Target, a DUF3846 domain-containing protein from Pseudomonadota: MIGDKIIIPGESLDGIHLGENIDNIIGSLKKKYLVERAEGVVYLNNDEVLIGVEDDGFIYTVMCGKNFKGNYKNKLWAGMTVKDVLNNSNEQVAFGGCVVVDKIDGIGLPLPEGYDDFEKITDFLSLDFVFDYLSIFKKSF

Starting binder, a nanobody of 115 residues: QLQLVESGGGLVQAGGSMRLSCAASRNIIVYYMGWHRQAPGKQRELVAKITEDDTKYADSVKGRFTISRDNTKNTVYLQMNSLKVEDTAVYYCAALNLRTLNDYWGQGTQVTVSS

Backbone model:
Amino acid sequence: MIGDKIIIPGESLDGIHLGENIDNIIGSLKKKYLVERAEGVVYLNNDEVLIGVEDDGFIYTVMCGKNFKGNYKNKLWAGMTVKDVLNNSNEQVAFGGCVVVDKIDGIGLPLPEGYDDFEKITDFLSLDFVFDYLSIFKKSF
Amino acid sequence: QLQLVESGGGLVQAGGSMRLSCAASRNIIVYYMGWHRQAPGKQRELVAKITEDDTKYADSVKGRFTISRDNTKNTVYLQMNSLKVEDTAVYYCAALNLRTLNDYWGQGTQVTVSS
């Protein structure tokens, strides 16, 4: 259900589902959020939630920002630091521009441009570095 | 960071064919890859784009151009057939990260179609 703050890797964030057409849900989104659309992205309450849409309206990713009040199993949330990631996970890999932890497919923390080939997450990022977003996307493994 | 390098451009006669390549510096499976072009004095326009599951083409190139990808070589191709003088442009490879919404652009390769 839209607005539920639930994060399901590879499937949905805030009741917004990958593979759904934005046109089917835009009316419901406008009832709950300030909605702005620009350049293939739908913004909910600025960057509380970001929805990546194709030209024909199909949703390929949903991201949440630091003001989003949901998290994944108290393990991943937008606004967490590198230190938080290390405390909450056993493995961290750079894949597809995100930090992916513990082989959990379909969810990740977007990395800054140029930081996505580390051997250890601290190779380029300090412990107090803040991840602005948490992203869900199509599972690939 | 992802780097994109186009090659294969040059001079070709109208009615001819040309194949452009875009070599990516890393795995492209998570990217929405595409080709755009910009003719002198005109806005950059989409030519073709490809994901793992789908392809899309501008109306002006449908039936003449084919986009394809080779994930093992991290390379995207644009096969251009039945070329016209109006296809003359700088062709840019572009990538949209499907997980982060970040995009990346190559430097471009010139395609010139002479009558």
């Amino acid at each position: 259900m839209i607005g539920d703050k639930i994060i399901i890797p590879g499937e949905s964030l805030d009741g917004i589902h990958l593979g759904e057409n934005i046109d089917n849900i835009i009316g419901s989104l406008k009832k709950k959020y300030l909605v702005e659309r620009a350049e293939g992205v739908v913004y909910l309450n600025n960057d509380e939630v970001l929805i990546g849409v194709e030209d024909d309206g199909f949703i390929y990713t949903v991201m949440c920002g630091k003001n989003f009040k949901g998290n994944y199993k108290n393990k991943l949330w937008a606004g967490m630091t590198v230190k938080d990631v290390l405390n909450n996970s056993n493995e961290q890999v750079a894949f597809g521009g995100c930090v992916v932890v513990d082989k959990i497919d379909g969810i990740g923390l977007p990395l800054p441009e140029g930081y996505d080939d580390f051997e250890k997450i601290t190779d380029f990022l300090s412990l107090d570095f803040v991840f602005d977003y948490l992203s869900i996307f199509k599972k690939s493994f | 960071q992802l780097q994109l390098v186009e090659s294969g451009g040059g001079l070709v006669q109208a009615g001819g064919s040309m194949r452009l390549s875009c070599a990516a510096s890393r795995n492209i499976i998570v990217y929405y890859m595409g080709w755009h072009r910009q003719a002198p004095g005109k806005q950059r326009e989409l030519v073709a784009k490809i994901t793992e599951d789908d392809t899309k083409y501008a109306d002006s190139v449908k039936g003449r151009f084919t986009i394809s990808r080779d994930n093992t070589k991290n390379t995207v191709y644009l096969q251009m057939n039945s070329l016209k003088v109006e296809d003359t442009a700088v062709y840019y490879c572009a990538a949209l990260n499907l997980r982060t919404l970040n995009d990346y652009w190559g430097q471009g390769t010139q395609v010139t179609v002479s009558s």

The site combined strands and loops of the target. The nanobody's CDR3 lay against strand residues including Val41, Leu50, Tyr60 and Met63, and reached the target's Phe95, Gly96, Gly97 and Phe137. CDR1 and CDR2 met charged target residues: Glu54, Asp55, Asp56, Asp116 and Lys138. Numbering is sequential along each chain and follows no antibody scheme. All structures and effects on binding were computed, and none was measured.

Trial 1 put glutamine in place of Leu101, a CDR3 residue that rested against the target's Val41, Leu50, Tyr60, Thr61 and Met63. The binder bearing this substitution was predicted to stick to the target far worse than the starting design, and leucine stayed. Glutamine could not be placed reliably in the model. Its amide was probably a poor match for a largely hydrophobic patch, where it would shed water with little in return.

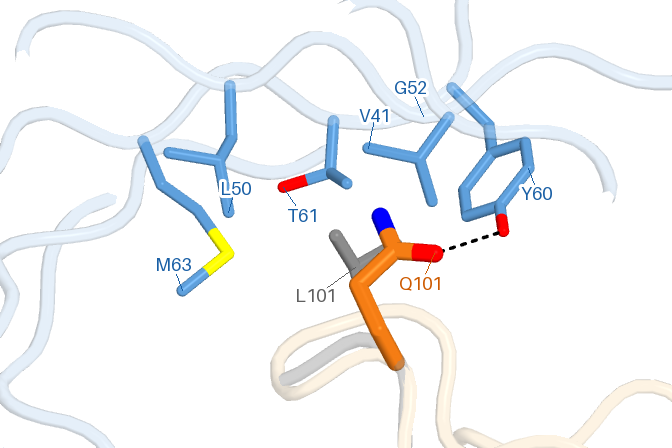
Glutamine (orange) in place of the binder's Leu101 (gray), with target residues including Val41, Leu50, Tyr60 and Met63 in blue. Throughout, dashed lines are the polar contacts of just the one model drawn; a bond that most other predictions lack is treated as absent in the text.

Trial 2 put methionine in place of the same Leu101, over the same strand residues. Carrying methionine, the modelled complex appeared more stable than the starting one, and this became the best design so far. Met101 kept leucine's contacts and added the target's Ile51 and Gly52, while the binder's Asn102 gained a hydrogen bond to target Glu113. A longer, unbranched side chain probably reached further along the strands while remaining nonpolar.

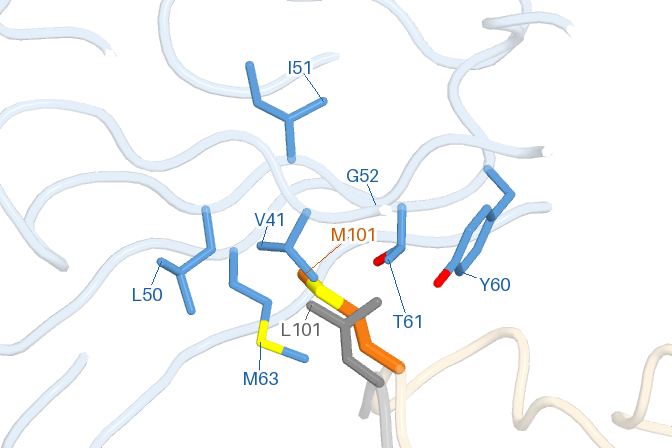
Methionine in place of Leu101, with the target's Val41, Leu50, Ile51, Gly52, Tyr60 and Met63.

Trial 3 put phenylalanine in place of Leu96, which lay in CDR3 against the target's Tyr60. After this substitution, the binder was expected to hold on far more loosely than the best design so far, and leucine was retained. Phe96 still touched Tyr60, and the binder's Thr100 gained contact with target Pro110. However, the binder's Met101 lost target Gly52, and its Asn102 and Tyr104 lost hydrogen bonds to target Glu113. The bulkier ring may have shifted the rest of the loop.

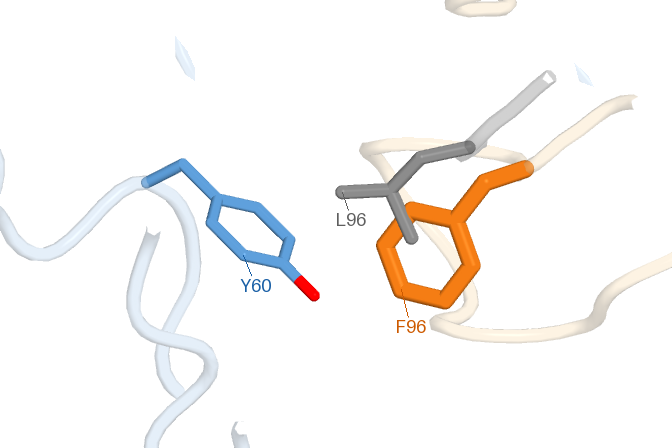
Phenylalanine in place of Leu96, beside the target's Tyr60.

Trial 4 put histidine in place of Tyr32, a CDR1 residue leaning on the target's Glu54. The binder bearing histidine was predicted to stick about as well as the best design so far, and the substitution was not kept. His32 both touched Glu54 and formed a hydrogen bond with it, but the salt bridge from binder Lys56 to target Asp56 disappeared. The gain and loss may have offset each other.

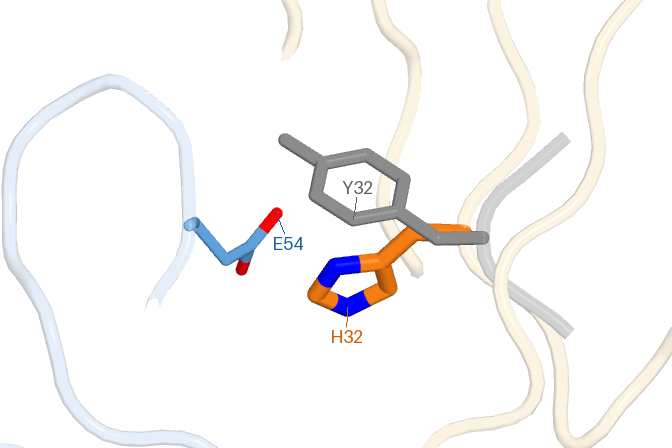
Histidine in place of Tyr32, beside the target's Glu54.

Trial 5 put valine in place of the binder's Met101, which spanned the target's strand patch, including Leu50, Ile51, Gly52 and Tyr60. Carrying valine, the modelled complex appeared far less stable than the best design so far, so methionine stayed. Val101 reached only the target's Val41 and Met63, and the binder's Asn97 lost its hydrogen bond to the backbone of target Gly96. Nonpolar character alone seemed insufficient, since the short, branched side chain left much of the patch uncovered.

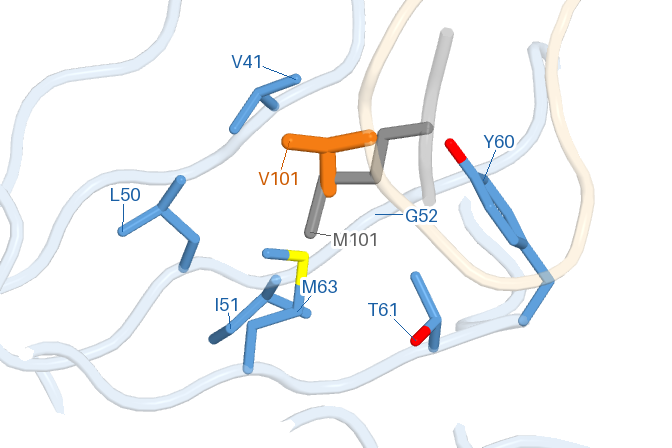
Valine in place of Met101, with the target's Val41, Leu50, Tyr60 and Met63.

Trial 6 put isoleucine in place of Leu98, another CDR3 residue resting on the target's Tyr60. After the substitution, the binder was expected to hold on about as tightly as the best design so far, which remained unchanged. Ile98 preserved the contact, and the binder's Tyr32 now touched that ring too. Either isomer apparently supplied a suitable nonpolar surface.

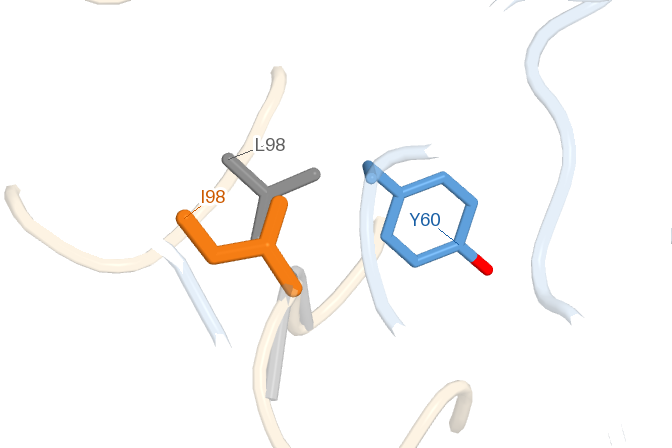
Isoleucine in place of Leu98, beside the target's Tyr60.

Trial 7 put tyrosine in place of Arg99 in CDR3. The arginine lay against the target's Phe95, Gly96 and Phe137, with hydrogen bonds to the Phe95 backbone, to Ser140 and, through its own backbone, to Ser135. The binder bearing tyrosine was predicted to stick better than the best design so far, and Tyr99 was carried forward with Met101. It gave up the bond to Phe95, kept the other contacts and added target Cys98, while the binder's Val30 came against Phe95. This aromatic neighbourhood probably suited an uncharged, largely nonpolar side chain better than a charged one.

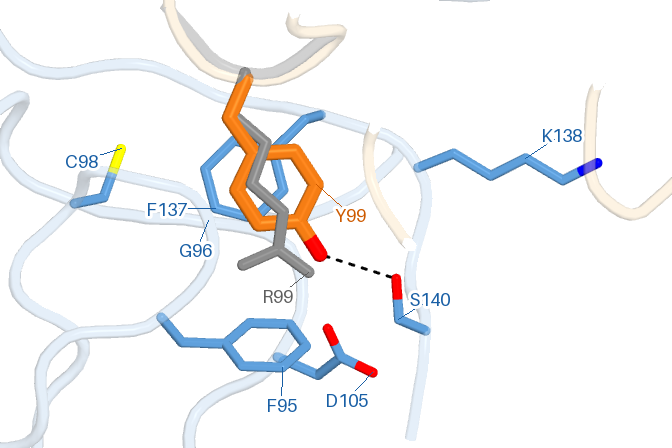
Tyrosine in place of Arg99, with the target's Phe95, Gly96, Cys98, Phe137 and Ser140.

Trial 8 put serine in place of Arg26, which formed a salt bridge from CDR1 to the target's Asp116. Carrying serine, the computed complex appeared about as stable as the best design so far, and arginine stayed. Ser26 made no consistent contact with the target. The bridge seemed to contribute little, as often happens when water competes for both charges.

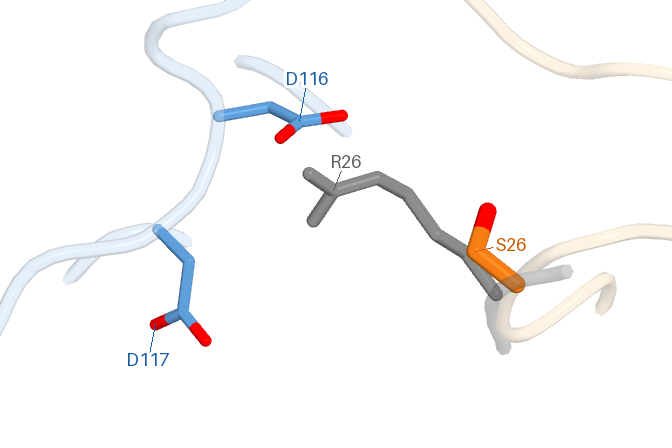
Serine in place of Arg26, with the target's Asp116 and Asp117.

Trial 9 put threonine in place of Asp53, the CDR2 residue in a salt bridge with the target's Lys138. After this substitution, the binder was predicted to hold on about as tightly as the best design so far, and aspartate was retained. Thr53 only grazed the lysine, suggesting that this charge pair was also dispensable.

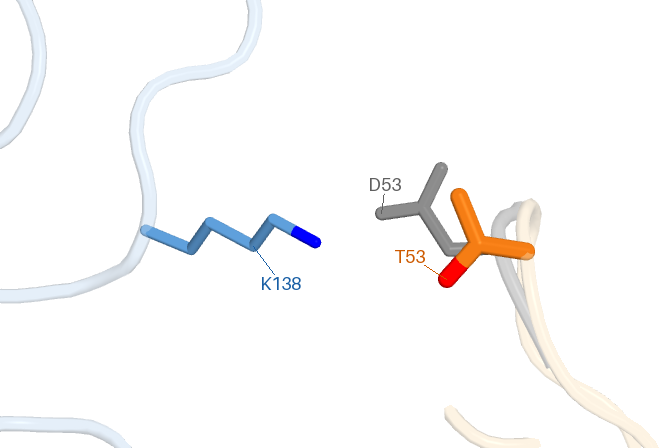
Threonine in place of Asp53, near the target's Lys138.

Trial 10 put isoleucine in place of Thr100, which sat in CDR3 against the target's Gly97. The binder bearing isoleucine was expected to stick far worse than the best design so far and was set aside. Ile100 touched target Pro110 instead of Gly97. The binder's Met101 picked up contact with target Ile51, but its Asn102 lost the hydrogen bond to target Glu113. The larger side chain, lacking threonine's hydroxyl, may have fitted poorly so close to the target's backbone.

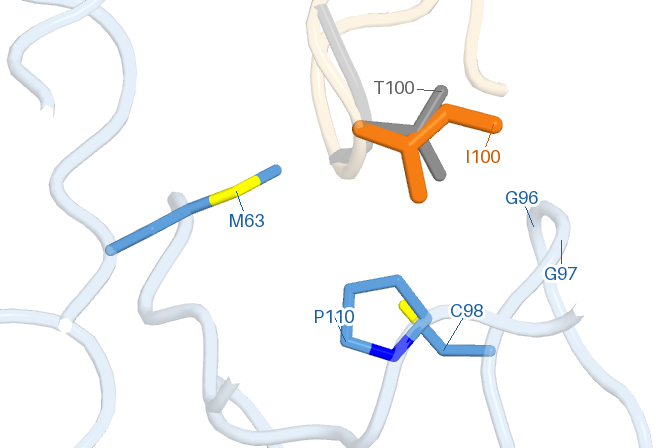
Isoleucine in place of Thr100, with the target's Met63, Gly96, Gly97, Cys98 and Pro110.

Trial 11 put glutamine in place of the binder's Asp53, the partner of target Lys138. Carrying glutamine, the modelled complex appeared about as stable as the best design so far, and the substitution was dropped. Like threonine, Gln53 hardly met the lysine. Removing the charge seemed to matter little whether the replacement was short or long.

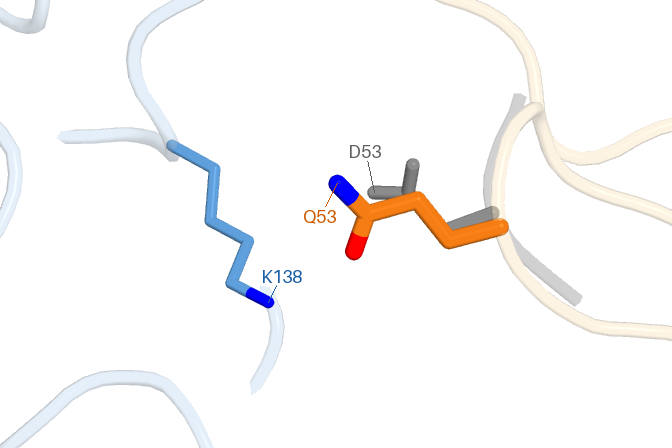
Glutamine in place of Asp53, near the target's Lys138.

Trial 12 put serine in place of the binder's Tyr32, which still rested against target Glu54. After this substitution, the binder was predicted to hold on more tightly than the best design so far, and Ser32 joined Tyr99 and Met101. Serine made only marginal contact with Glu54, while the binder's Met101 regained contact with target Ile51. These contacts did not clearly explain the gain, though removing a ring, which histidine had retained, may have let the binder settle more comfortably.

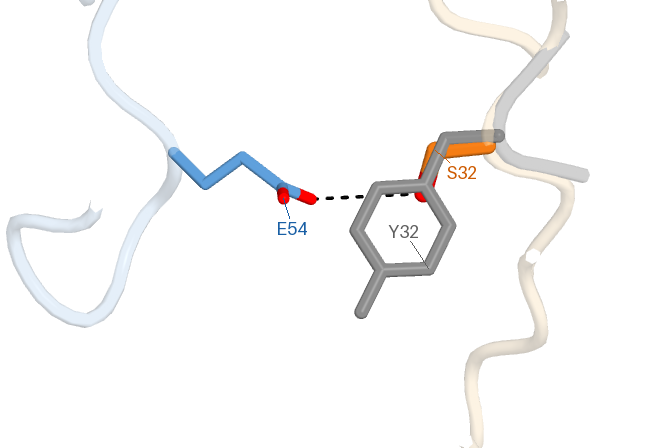
Serine in place of Tyr32, near the target's Glu54.

Trial 13 put asparagine in place of the binder's Arg26, which was paired with target Asp116. The binder bearing asparagine was expected to stick about as well as the best design so far, and arginine again stayed. Asn26 scarcely reached the aspartate. Together with the serine result, this suggested that little depended on a positive charge here.

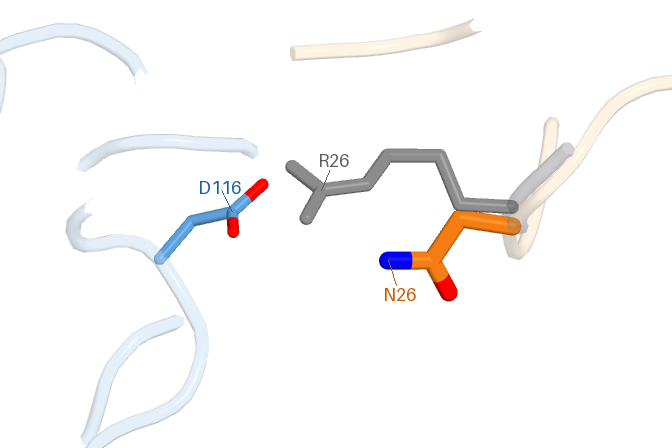
Asparagine in place of Arg26, near the target's Asp116.

Trial 14 put leucine in place of the binder's Tyr99, which touched the target's Phe95, Gly96, Cys98 and Phe137 and formed hydrogen bonds with Ser135 and Ser140. Carrying leucine, the computed complex appeared more stable than the best design so far, and Leu99 was carried forward. The bond to Ser140 was lost, but the other contacts survived, and the target's Phe141 now met the binder's Leu99, Leu98 and Val30. The smaller, wholly nonpolar side chain probably made room for Phe141 to join a hydrophobic cluster, outweighing the lost bond.

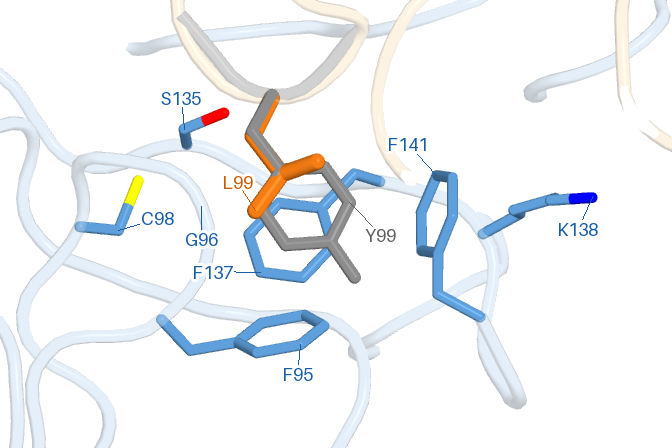
Leucine in place of Tyr99, with the target's Phe95, Cys98, Ser135, Phe137 and Phe141.

Trial 15 put methionine in place of Asn97, which formed a hydrogen bond from CDR3 to the backbone of the target's Gly96. After the substitution, the binder was predicted to hold on far more loosely than the best design so far, so asparagine stayed. Met97 lay against target Gly96 and Gly97 without that bond, and the bond from binder Asn102 to target Glu113 also vanished. Nonpolar contact apparently could not replace a directional interaction that may have positioned the loop.

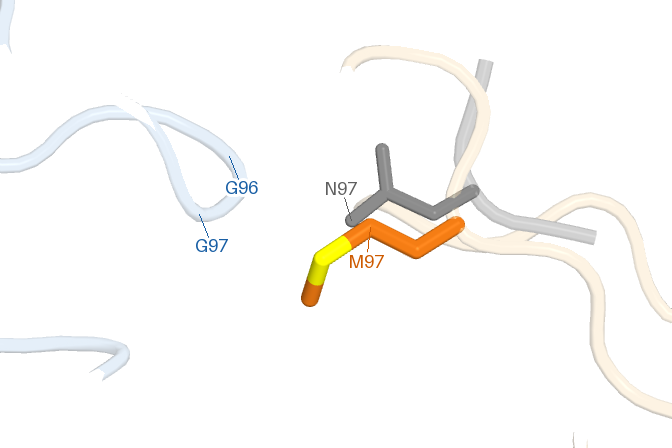
Methionine in place of Asn97, with the target's Gly96 and Gly97.

Trial 16 put tryptophan in place of the binder's Asp53, still bridged to target Lys138. The binder bearing tryptophan was expected to stick about as well as the best design so far and was not taken further. Trp53 lay against the target's Lys138 and Phe141. The added contact brought no clear benefit, consistent with a position tolerant of both size and charge changes.

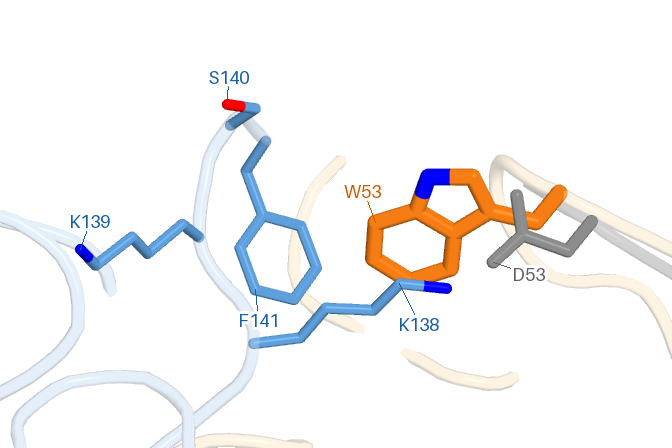
Tryptophan in place of Asp53, with the target's Lys138, Lys139, Ser140 and Phe141.

Trial 17 put aspartate in place of Glu52, a CDR2 residue that only brushed the target's Lys138. Carrying aspartate, the modelled complex appeared about as stable as the best design so far, and glutamate stayed. Asp52 was similarly marginal, so shortening the side chain probably had little to disturb.

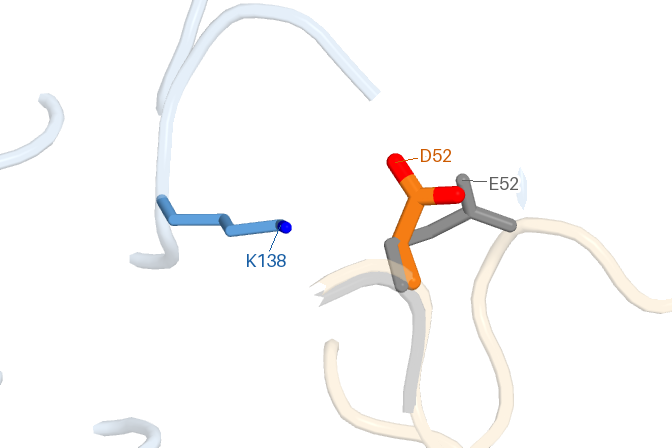
Aspartate in place of Glu52, near the target's Lys138.

The best design overall came from trial 14 and was predicted to bind far better than the start. It had serine in place of Tyr32, leucine in place of Arg99 and methionine in place of Leu101.

Its sequence: QLQLVESGGGLVQAGGSMRLSCAASRNIIVYSMGWHRQAPGKQRELVAKITEDDTKYADSVKGRFTISRDNTKNTVYLQMNSLKVEDTAVYYCAALNLLTMNDYWGQGTQVTVSS

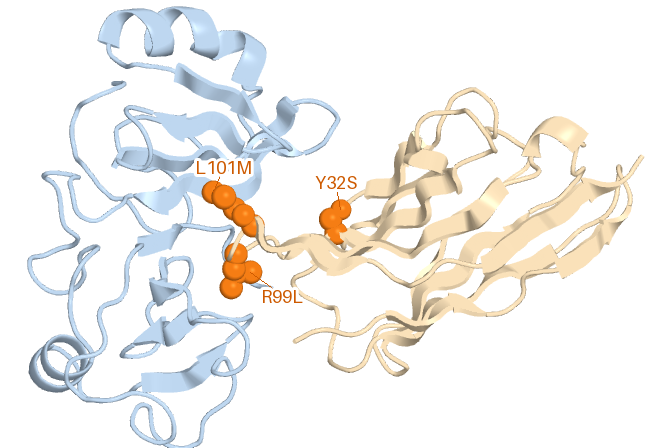
The whole final complex, with the target in pale blue, the binder in pale orange and the side chains that differ from the start as orange spheres.

The predictions favored an interface carried by CDR3. Binder position 101 did best with a long, flexible, nonpolar side chain, methionine, across the target's strands. At binder position 99, leucine among the target's Phe95, Phe137 and Phe141 was preferred to tyrosine, and tyrosine to arginine. Against target Tyr60, the binder was well served by leucine at 96 and either leucine or isoleucine at 98. Beside target Gly96 and Gly97, the predictions favored the binder's hydrogen-bonding Asn97 and small Thr100. In CDR1 they preferred a small serine at 32, which formed a hydrogen bond with target Glu54 in the final model.

The binder substitutions to avoid, on these predictions, were polar glutamine or short valine at 101, bulky phenylalanine at 96, methionine at 97 and isoleucine at 100. All of those that could be modelled reliably also cost the binder's Asn102 its bond to target Glu113, a possible sign of a displaced loop. The substitutions tried at binder positions 26, 52 and 53 made little difference, so predicted binding seemed to depend much more on the fit of CDR3 than on the salt bridges to the target's Asp116 and Lys138.